Student: The target is a DUF2543 domain-containing protein from Enterobacteriaceae.

Its sequence is: MSNEIPLKFYDIADEYSKESAKPVSEAERDAVAYYFQSLITRLMGNEEISEEAQSEMAKEAGIDATRIDEIAEFLNTW

The starting nanobody is: QVQLQESGGGLVQPGGSLRLSCAASGTDAYIFPGGWYRQAPGKERELVASIAIGGGTNYAESVEGRFTISRDNVKNTLYLQMNSLKPEDTAMYYCRDKLSGSWGQGTQVTVSS

Co-folded model of the target and the binder:
Amino acid sequence: MSNEIPLKFYDIADEYSKESAKPVSEAERDAVAYYFQSLITRLMGNEEISEEAQSEMAKEAGIDATRIDEIAEFLNTW
Amino acid sequence: QVQLQESGGGLVQPGGSLRLSCAASGTDAYIFPGGWYRQAPGKERELVASIAIGGGTNYAESVEGRFTISRDNVKNTLYLQMNSLKPEDTAMYYCRDKLSGSWGQGTQVTVSS
Repeated sequence: MSNEIPLKFYDIADEYSKESAKPVSEAERDAVAYYFQSLITRLMGNEEISEEAQSEMAKEAGIDATRIDEIAEFLNTW
Repeated sequence: QVQLQESGGGLVQPGGSLRLSCAASGTDAYIFPGGWYRQAPGKERELVASIAIGGGTNYAESVEGRFTISRDNVKNTLYLQMNSLKPEDTAMYYCRDKLSGSWGQGTQVTVSS
């Protein structure tokens, strides 16, 4: 039995991929969607998220750390 | 699927204020990168204000300084506070969920001299 990431986070990952300098590959898609779920859930709860917390979340999700700033900018403007 | 319901429109005199609300419901309502748009008769629907998931806001030049967009994440509700209203603000106002592309049915704002 798997823990399913809600489809909405895959939709968000796909939108991010369209604007990203390096589009999200199929192999990365679960990790990027997981990262979006973690980040957005905290943001929608009005939490402040430090750079250190973002780095830990990226490591846990398995995304490339170079995506952290690009994703943050995407969420602040998209 | 997100369902959107606008409210708060009405008839108001120039210089007056109104607060529009957009209640989102449905299985995905808790994620709401959205905005307010307006359409006057015979014109294209135009963006008035938007708020990103991370909180960044954007305003049309014609309303900046007079209108304020905000979001209540507990109620899944998007607000537009409209101050210093002018006759040219008369339009049907719609909210939109940017992620799903869904629109509400609209609420009429009429600013009469």

Tutor: Every structure here, and every gain, loss or lack of change in stability, is computed rather than measured.

Student: Counting sequentially along each chain, what happens with the nanobody swaps Pro33 to Trp and Lys98 to Gln?

Tutor: They are predicted to destabilize the complex. Pro33 in CDR1 and Lys98 in CDR3 both rest against target Trp78. With both replaced, no reliable binding arrangement emerges, so the starting design remains the incumbent, the best so far.

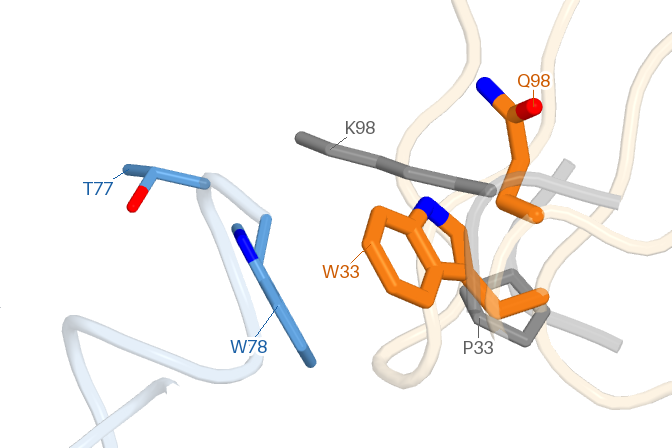
Pro33 to Trp and Lys98 to Gln near target Thr77 and Trp78, with old side chains gray, new ones orange and target residues blue. Only one of the repeated predictions is pictured each time, with dashes for its possible hydrogen bonds; the text follows the consensus of the predictions, so the two can differ.

Student: What about Ile31 to Leu with Pro33 to Ser?

Tutor: This step is predicted to stabilize the complex and gives a new incumbent. Ser33 still touches target Trp78 and adds a hydrogen bond to its backbone, which proline cannot donate. Binder Ile53 gains contact with target Ile12 and Trp78, including a backbone bond to the latter. Neither residue at 31 makes steady contact, so serine is the likelier contributor, though it is not isolated.

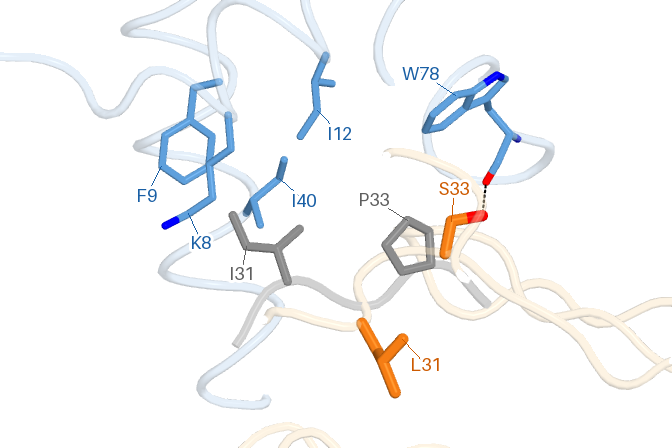
Pro33 to Ser and Ile31 to Leu near target Ile12 and Trp78.

Student: And Phe32 to Leu with Ala52 to Asn?

Tutor: Strong destabilization is predicted. In CDR1, Phe32 spans target Lys8, Phe9, Ile12, Ile40 and Met44, while leucine reaches only the last two. In CDR2, Asn52 bonds to the backbone of target Asn76 but gives up alanine's contacts with Thr77 and Trp78.

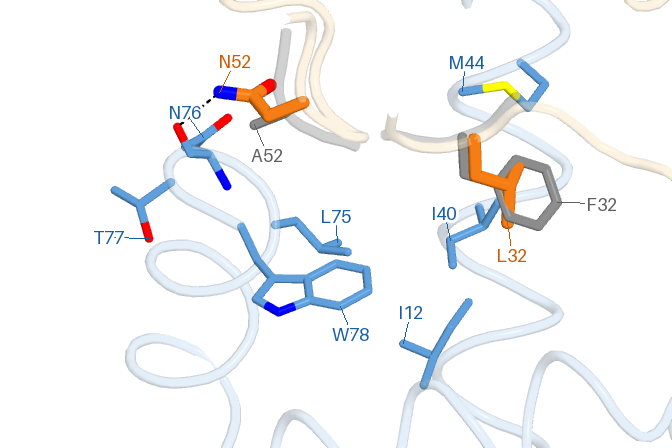
Ala52 to Asn and Phe32 to Leu near target Ile40, Met44 and Asn76.

Student: How do Ala52 to Gly and Ile53 to Phe fare?

Tutor: The pair is predicted to destabilize the complex. Glycine only grazes the target's tail, residues 75 to 78, and Phe53 misses target Ile12. The nanobody shifts, gaining backbone bonds to target Asn76, but its Tyr30 leaves target Lys8 and its framework Asn73 leaves target Met44.

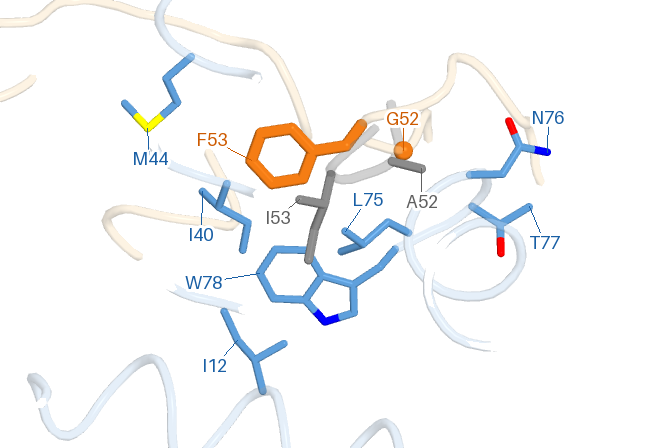
Ile53 to Phe and Ala52 to Gly near target Ile12, Leu75 and Trp78.

Student: Suppose Tyr30 to Ile accompanies Ala52 to Gly?

Tutor: That is predicted to destabilize the complex greatly. Tyr30 in CDR1 lies against target Lys8, whereas isoleucine finds no steady partner. Glycine again loses alanine's packing, and binder Ile53 slips off target Ile12. A new backbone bond from binder Gly56 to target Asn76 apparently cannot compensate.

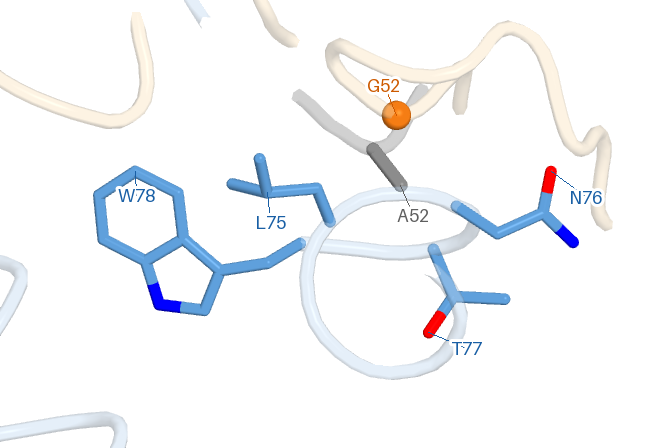
Ala52 to Gly beside target Leu75 through Trp78.

Student: What follows from Ser33 to Glu and Gly56 to Leu?

Tutor: A large predicted destabilization, with no dependable structure. Ser33 bonds to target Trp78, and Gly56 in CDR2 just brushes target Asn76. Larger side chains may crowd the tail, but that is conjecture.

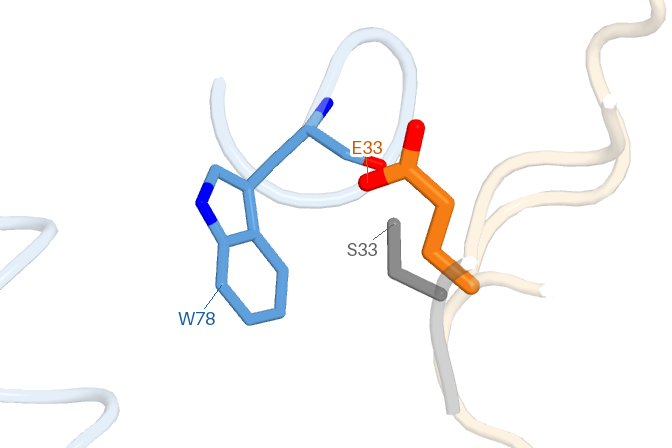
Ser33 to Glu beside target Trp78.

Student: And Phe32 to Leu together with Ile53 to Phe?

Tutor: These swaps are predicted to destabilize the complex severely. Both original residues touch target Ile12 and Ile40, so reshaping them together may spoil a shared hydrophobic fit. The new contacts are too uncertain to describe.

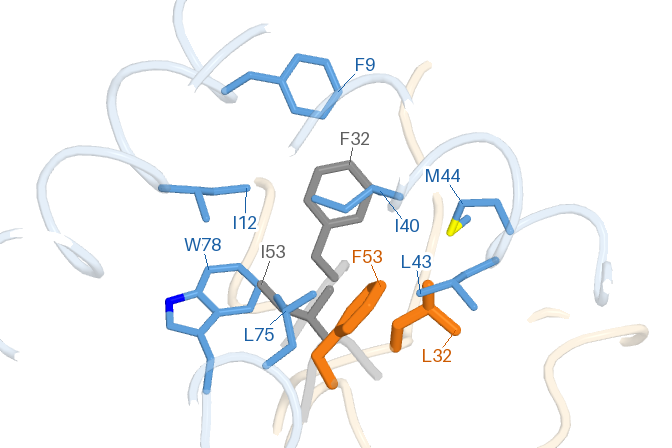
Ile53 to Phe and Phe32 to Leu near target Ile12, Ile40 and Met44.

Student: What does Ala52 to Thr do alone?

Tutor: Predicted stability is about unchanged, so the incumbent stays. Threonine keeps alanine's contacts and bonds to the backbone of target Asn76, but binder Ile53 loses target Ile12. Gain and loss may cancel.

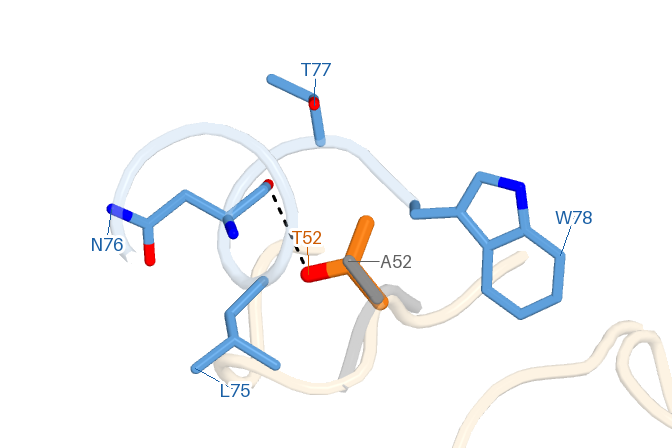
Ala52 to Thr beside target Asn76, Thr77 and Trp78.

Student: How about Phe32 to Leu with Lys98 to Arg?

Tutor: The predicted effect is roughly neutral, and neither swap is kept. Leucine again reaches only target Ile40 and Met44, while arginine preserves the contact with target Trp78. Either leucine is tolerable and its earlier partners did much of the damage, or arginine offsets its cost.

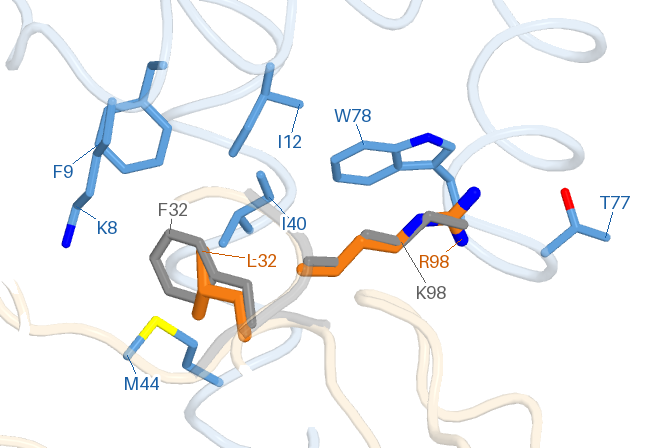
Phe32 to Leu and Lys98 to Arg near target Ile40, Met44 and Trp78.

Student: And Phe32 to Met with Lys98 to Ile?

Tutor: Here the complex is predicted to be heavily destabilized, and the nanobody cannot be placed with confidence. Branched isoleucine may fit target Trp78 less well than a long, flexible cation does, but losing the ring at 32 could also matter.

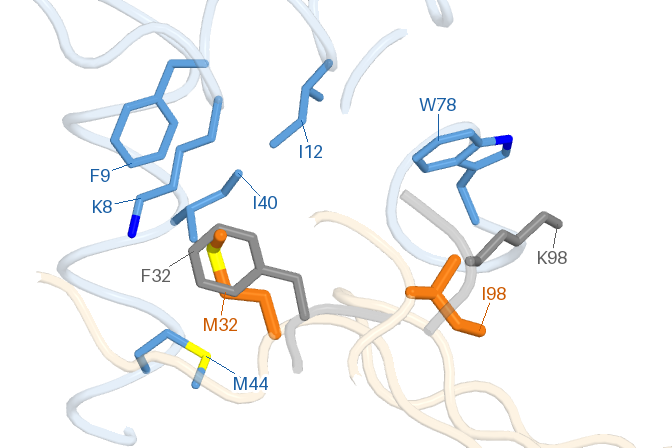
Phe32 to Met and Lys98 to Ile near target Phe9, Ile40 and Trp78.

Student: What comes of Tyr30 to Thr?

Tutor: It is predicted to stabilize the complex and joins the incumbent. Tyrosine leans on target Lys8, whereas threonine hydrogen-bonds to it. A small polar residue seems to suit this charged neighbour better than a bulky ring.

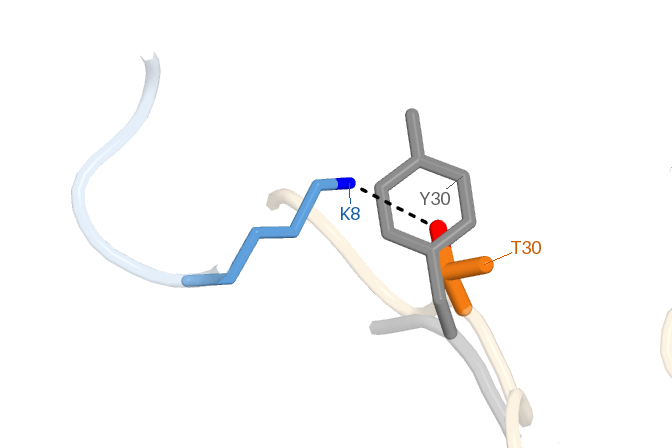
Tyr30 to Thr beside target Lys8.

Student: Then Phe32 to Tyr and Ala52 to Arg?

Tutor: Together they are predicted to destabilize the complex sharply. Both retain their packing, and they add hydrogen bonds to target Lys8 and the Thr77 backbone, respectively. However, binder Ile53 loses target Ile12 and its backbone bond to Trp78, which may outweigh the additions.

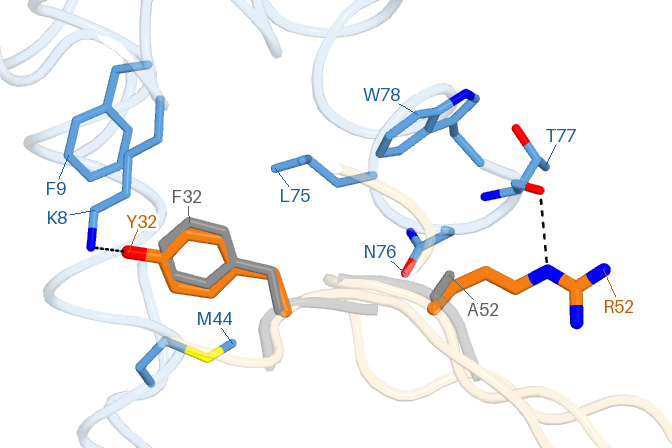
Phe32 to Tyr and Ala52 to Arg near target Lys8, Thr77 and Trp78.

Student: What about Leu31 to Ile with Ala52 to Ser?

Tutor: Stabilization is predicted, and both swaps enter the incumbent. Ser52 bonds to the backbone of target Leu75 and Asn76 while touching Thr77 and Trp78. Unlike threonine, it leaves binder Ile53's contacts intact, perhaps because it is smaller. Position 31 still has no steady partner, and the gain comes despite binder Thr30 losing a hydrogen bond to target Lys8.

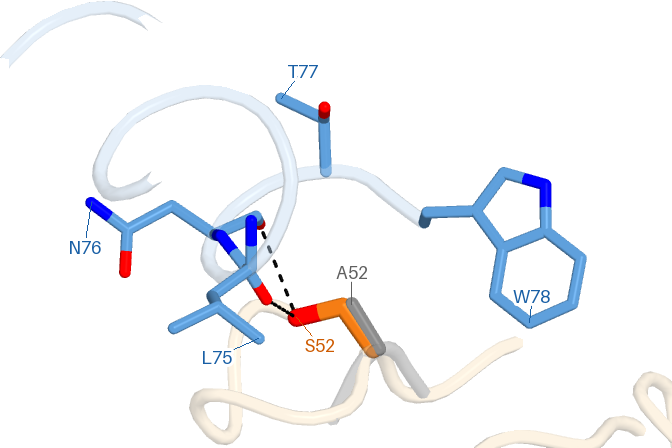
Ala52 to Ser beside target Leu75 through Trp78.

Student: How does the step with Ile53 to Phe and Lys98 to Leu turn out?

Tutor: It is predicted to destabilize the complex greatly, leaving no trustworthy arrangement. Ile53 nestles among target Ile12, Ile40, Leu75 and Trp78, and binder Lys98 touches that same tryptophan. Either swap could disturb this cluster.

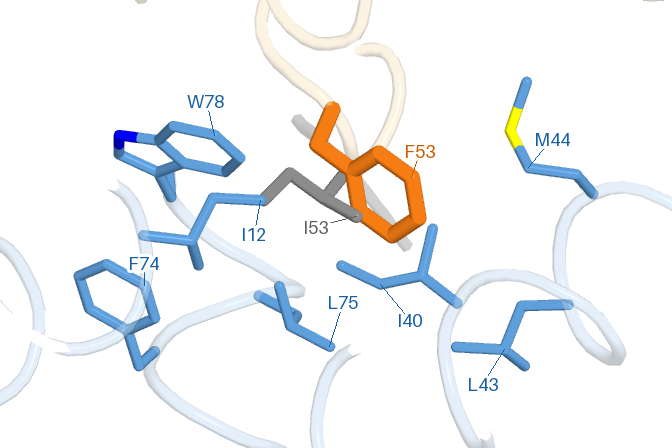
Ile53 to Phe near target Ile12, Ile40, Leu75 and Trp78.

Student: And Leu99 to Ile?

Tutor: The prediction is strong destabilization. Leu99 in CDR3 touches target Lys8, Asp11, Ile12 and Trp78. Isoleucine keeps only Ile12, and binder Ser33 also loses its packing against target Trp78. The two side chains are isomers, so the branch position probably matters.

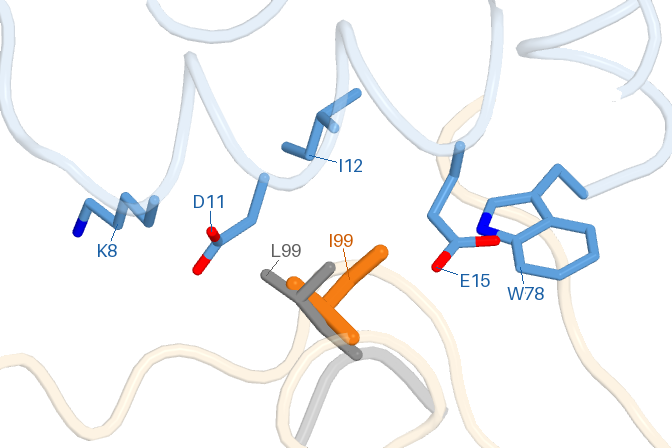
Leu99 to Ile near target Lys8, Asp11, Ile12 and Trp78.

Student: What does Asp28 to Trp do?

Tutor: This CDR1 swap is predicted to destabilize the complex. The backbone hydrogen bond and packing with target Lys8 persist, and tryptophan adds target Pro6, so contacts don't explain the result. Losing a negative charge near the lysine might.

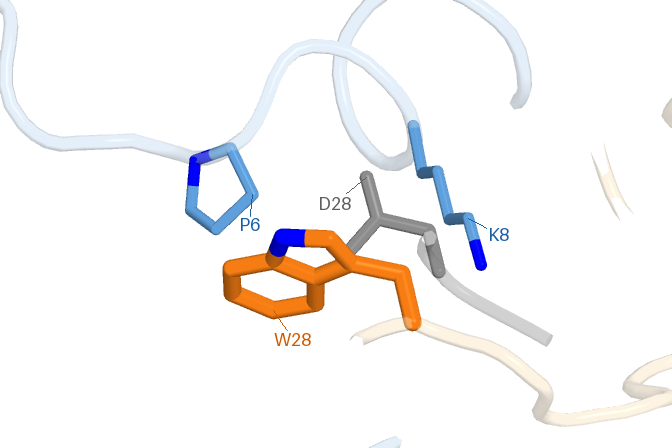
Asp28 to Trp beside target Pro6 and Lys8.

Student: And Asp28 to Lys with Gly54 to Asn?

Tutor: Again the complex is predicted to be destabilized. Lys28 keeps only the backbone bond to target Lys8 and brings like charges together. Asn54 in CDR2 adds packing with target Leu43 and Leu75 and a bond to Asn76, but binder Ile53 loses target Ile12. Either swap could be responsible.

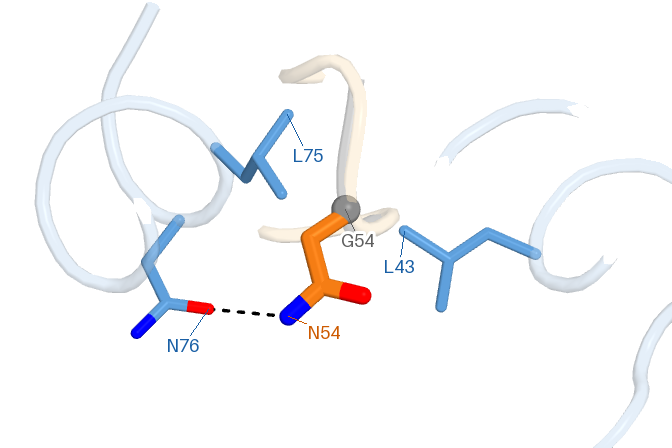
Gly54 to Asn near target Leu43, Leu75 and Asn76.

Student: How does Leu99 to Trp fare?

Tutor: It is predicted to destabilize the complex severely. Tryptophan trades target Lys8 for Glu15, and binder Ser33 loses both its bond and its packing with target Trp78. The large ring may displace the tail.

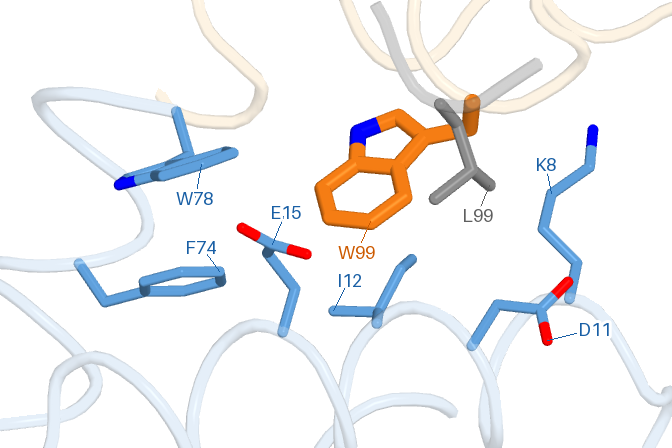
Leu99 to Trp near target Ile12, Glu15 and Trp78.

Student: And Leu99 to Phe?

Tutor: A large destabilization is predicted here too. Phenylalanine touches target Ile12, Glu15 and Trp78 but misses Lys8 and Asp11. All three replacements lose target Lys8, suggesting that leucine's shape best bridges it and Trp78.

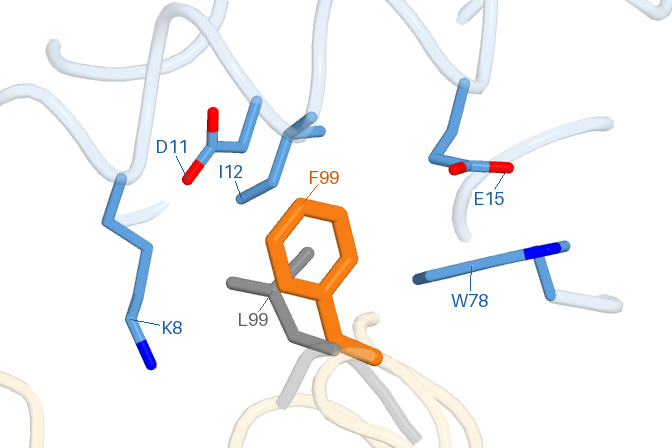
Leu99 to Phe near target Lys8, Ile12, Glu15 and Trp78.

Student: Which design is best overall?

Tutor: The incumbent carrying Tyr30 to Thr, Pro33 to Ser and Ala52 to Ser, with position 31 back to isoleucine. Its complex is predicted to be far more stable than the starting one, with a confidently modelled interface.

Its sequence is: QVQLQESGGGLVQPGGSLRLSCAASGTDATIFSGGWYRQAPGKERELVASISIGGGTNYAESVEGRFTISRDNVKNTLYLQMNSLKPEDTAMYYCRDKLSGSWGQGTQVTVSS

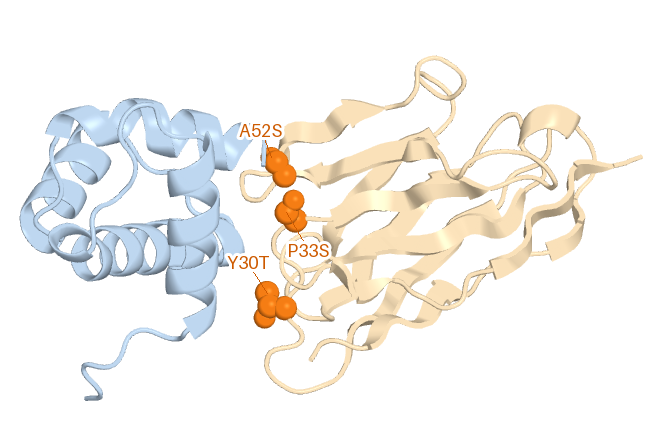
The whole final complex, with the target pale blue, the binder pale orange and side chains that differ from the start as orange spheres.

Student: So what does this target want from a binder?

Tutor: The predictions favor a closely fitted hydrophobic core of binder Phe32, Ile53 and Leu99, covering target Ile12, Ile40, Met44, Leu75 and Trp78, with framework Asn73 also holding Met44. The backbone of the target's tail takes hydrogen bonds from small serines at binder 33 and 52 and from the main chain at 53 and 54. Near target Lys8, they favor acidic Asp28 and small, polar Thr30, and against target Trp78, lysine or possibly arginine at 98.

They disfavor aromatic rings or isoleucine at 99 and tryptophan at 28. On the weaker evidence of paired swaps, they also disfavor bulk at 33, phenylalanine at 53, and glycine, asparagine or arginine at 52. Extra contacts seem to offer little when they loosen the hold of binder Ile53 or Ser33.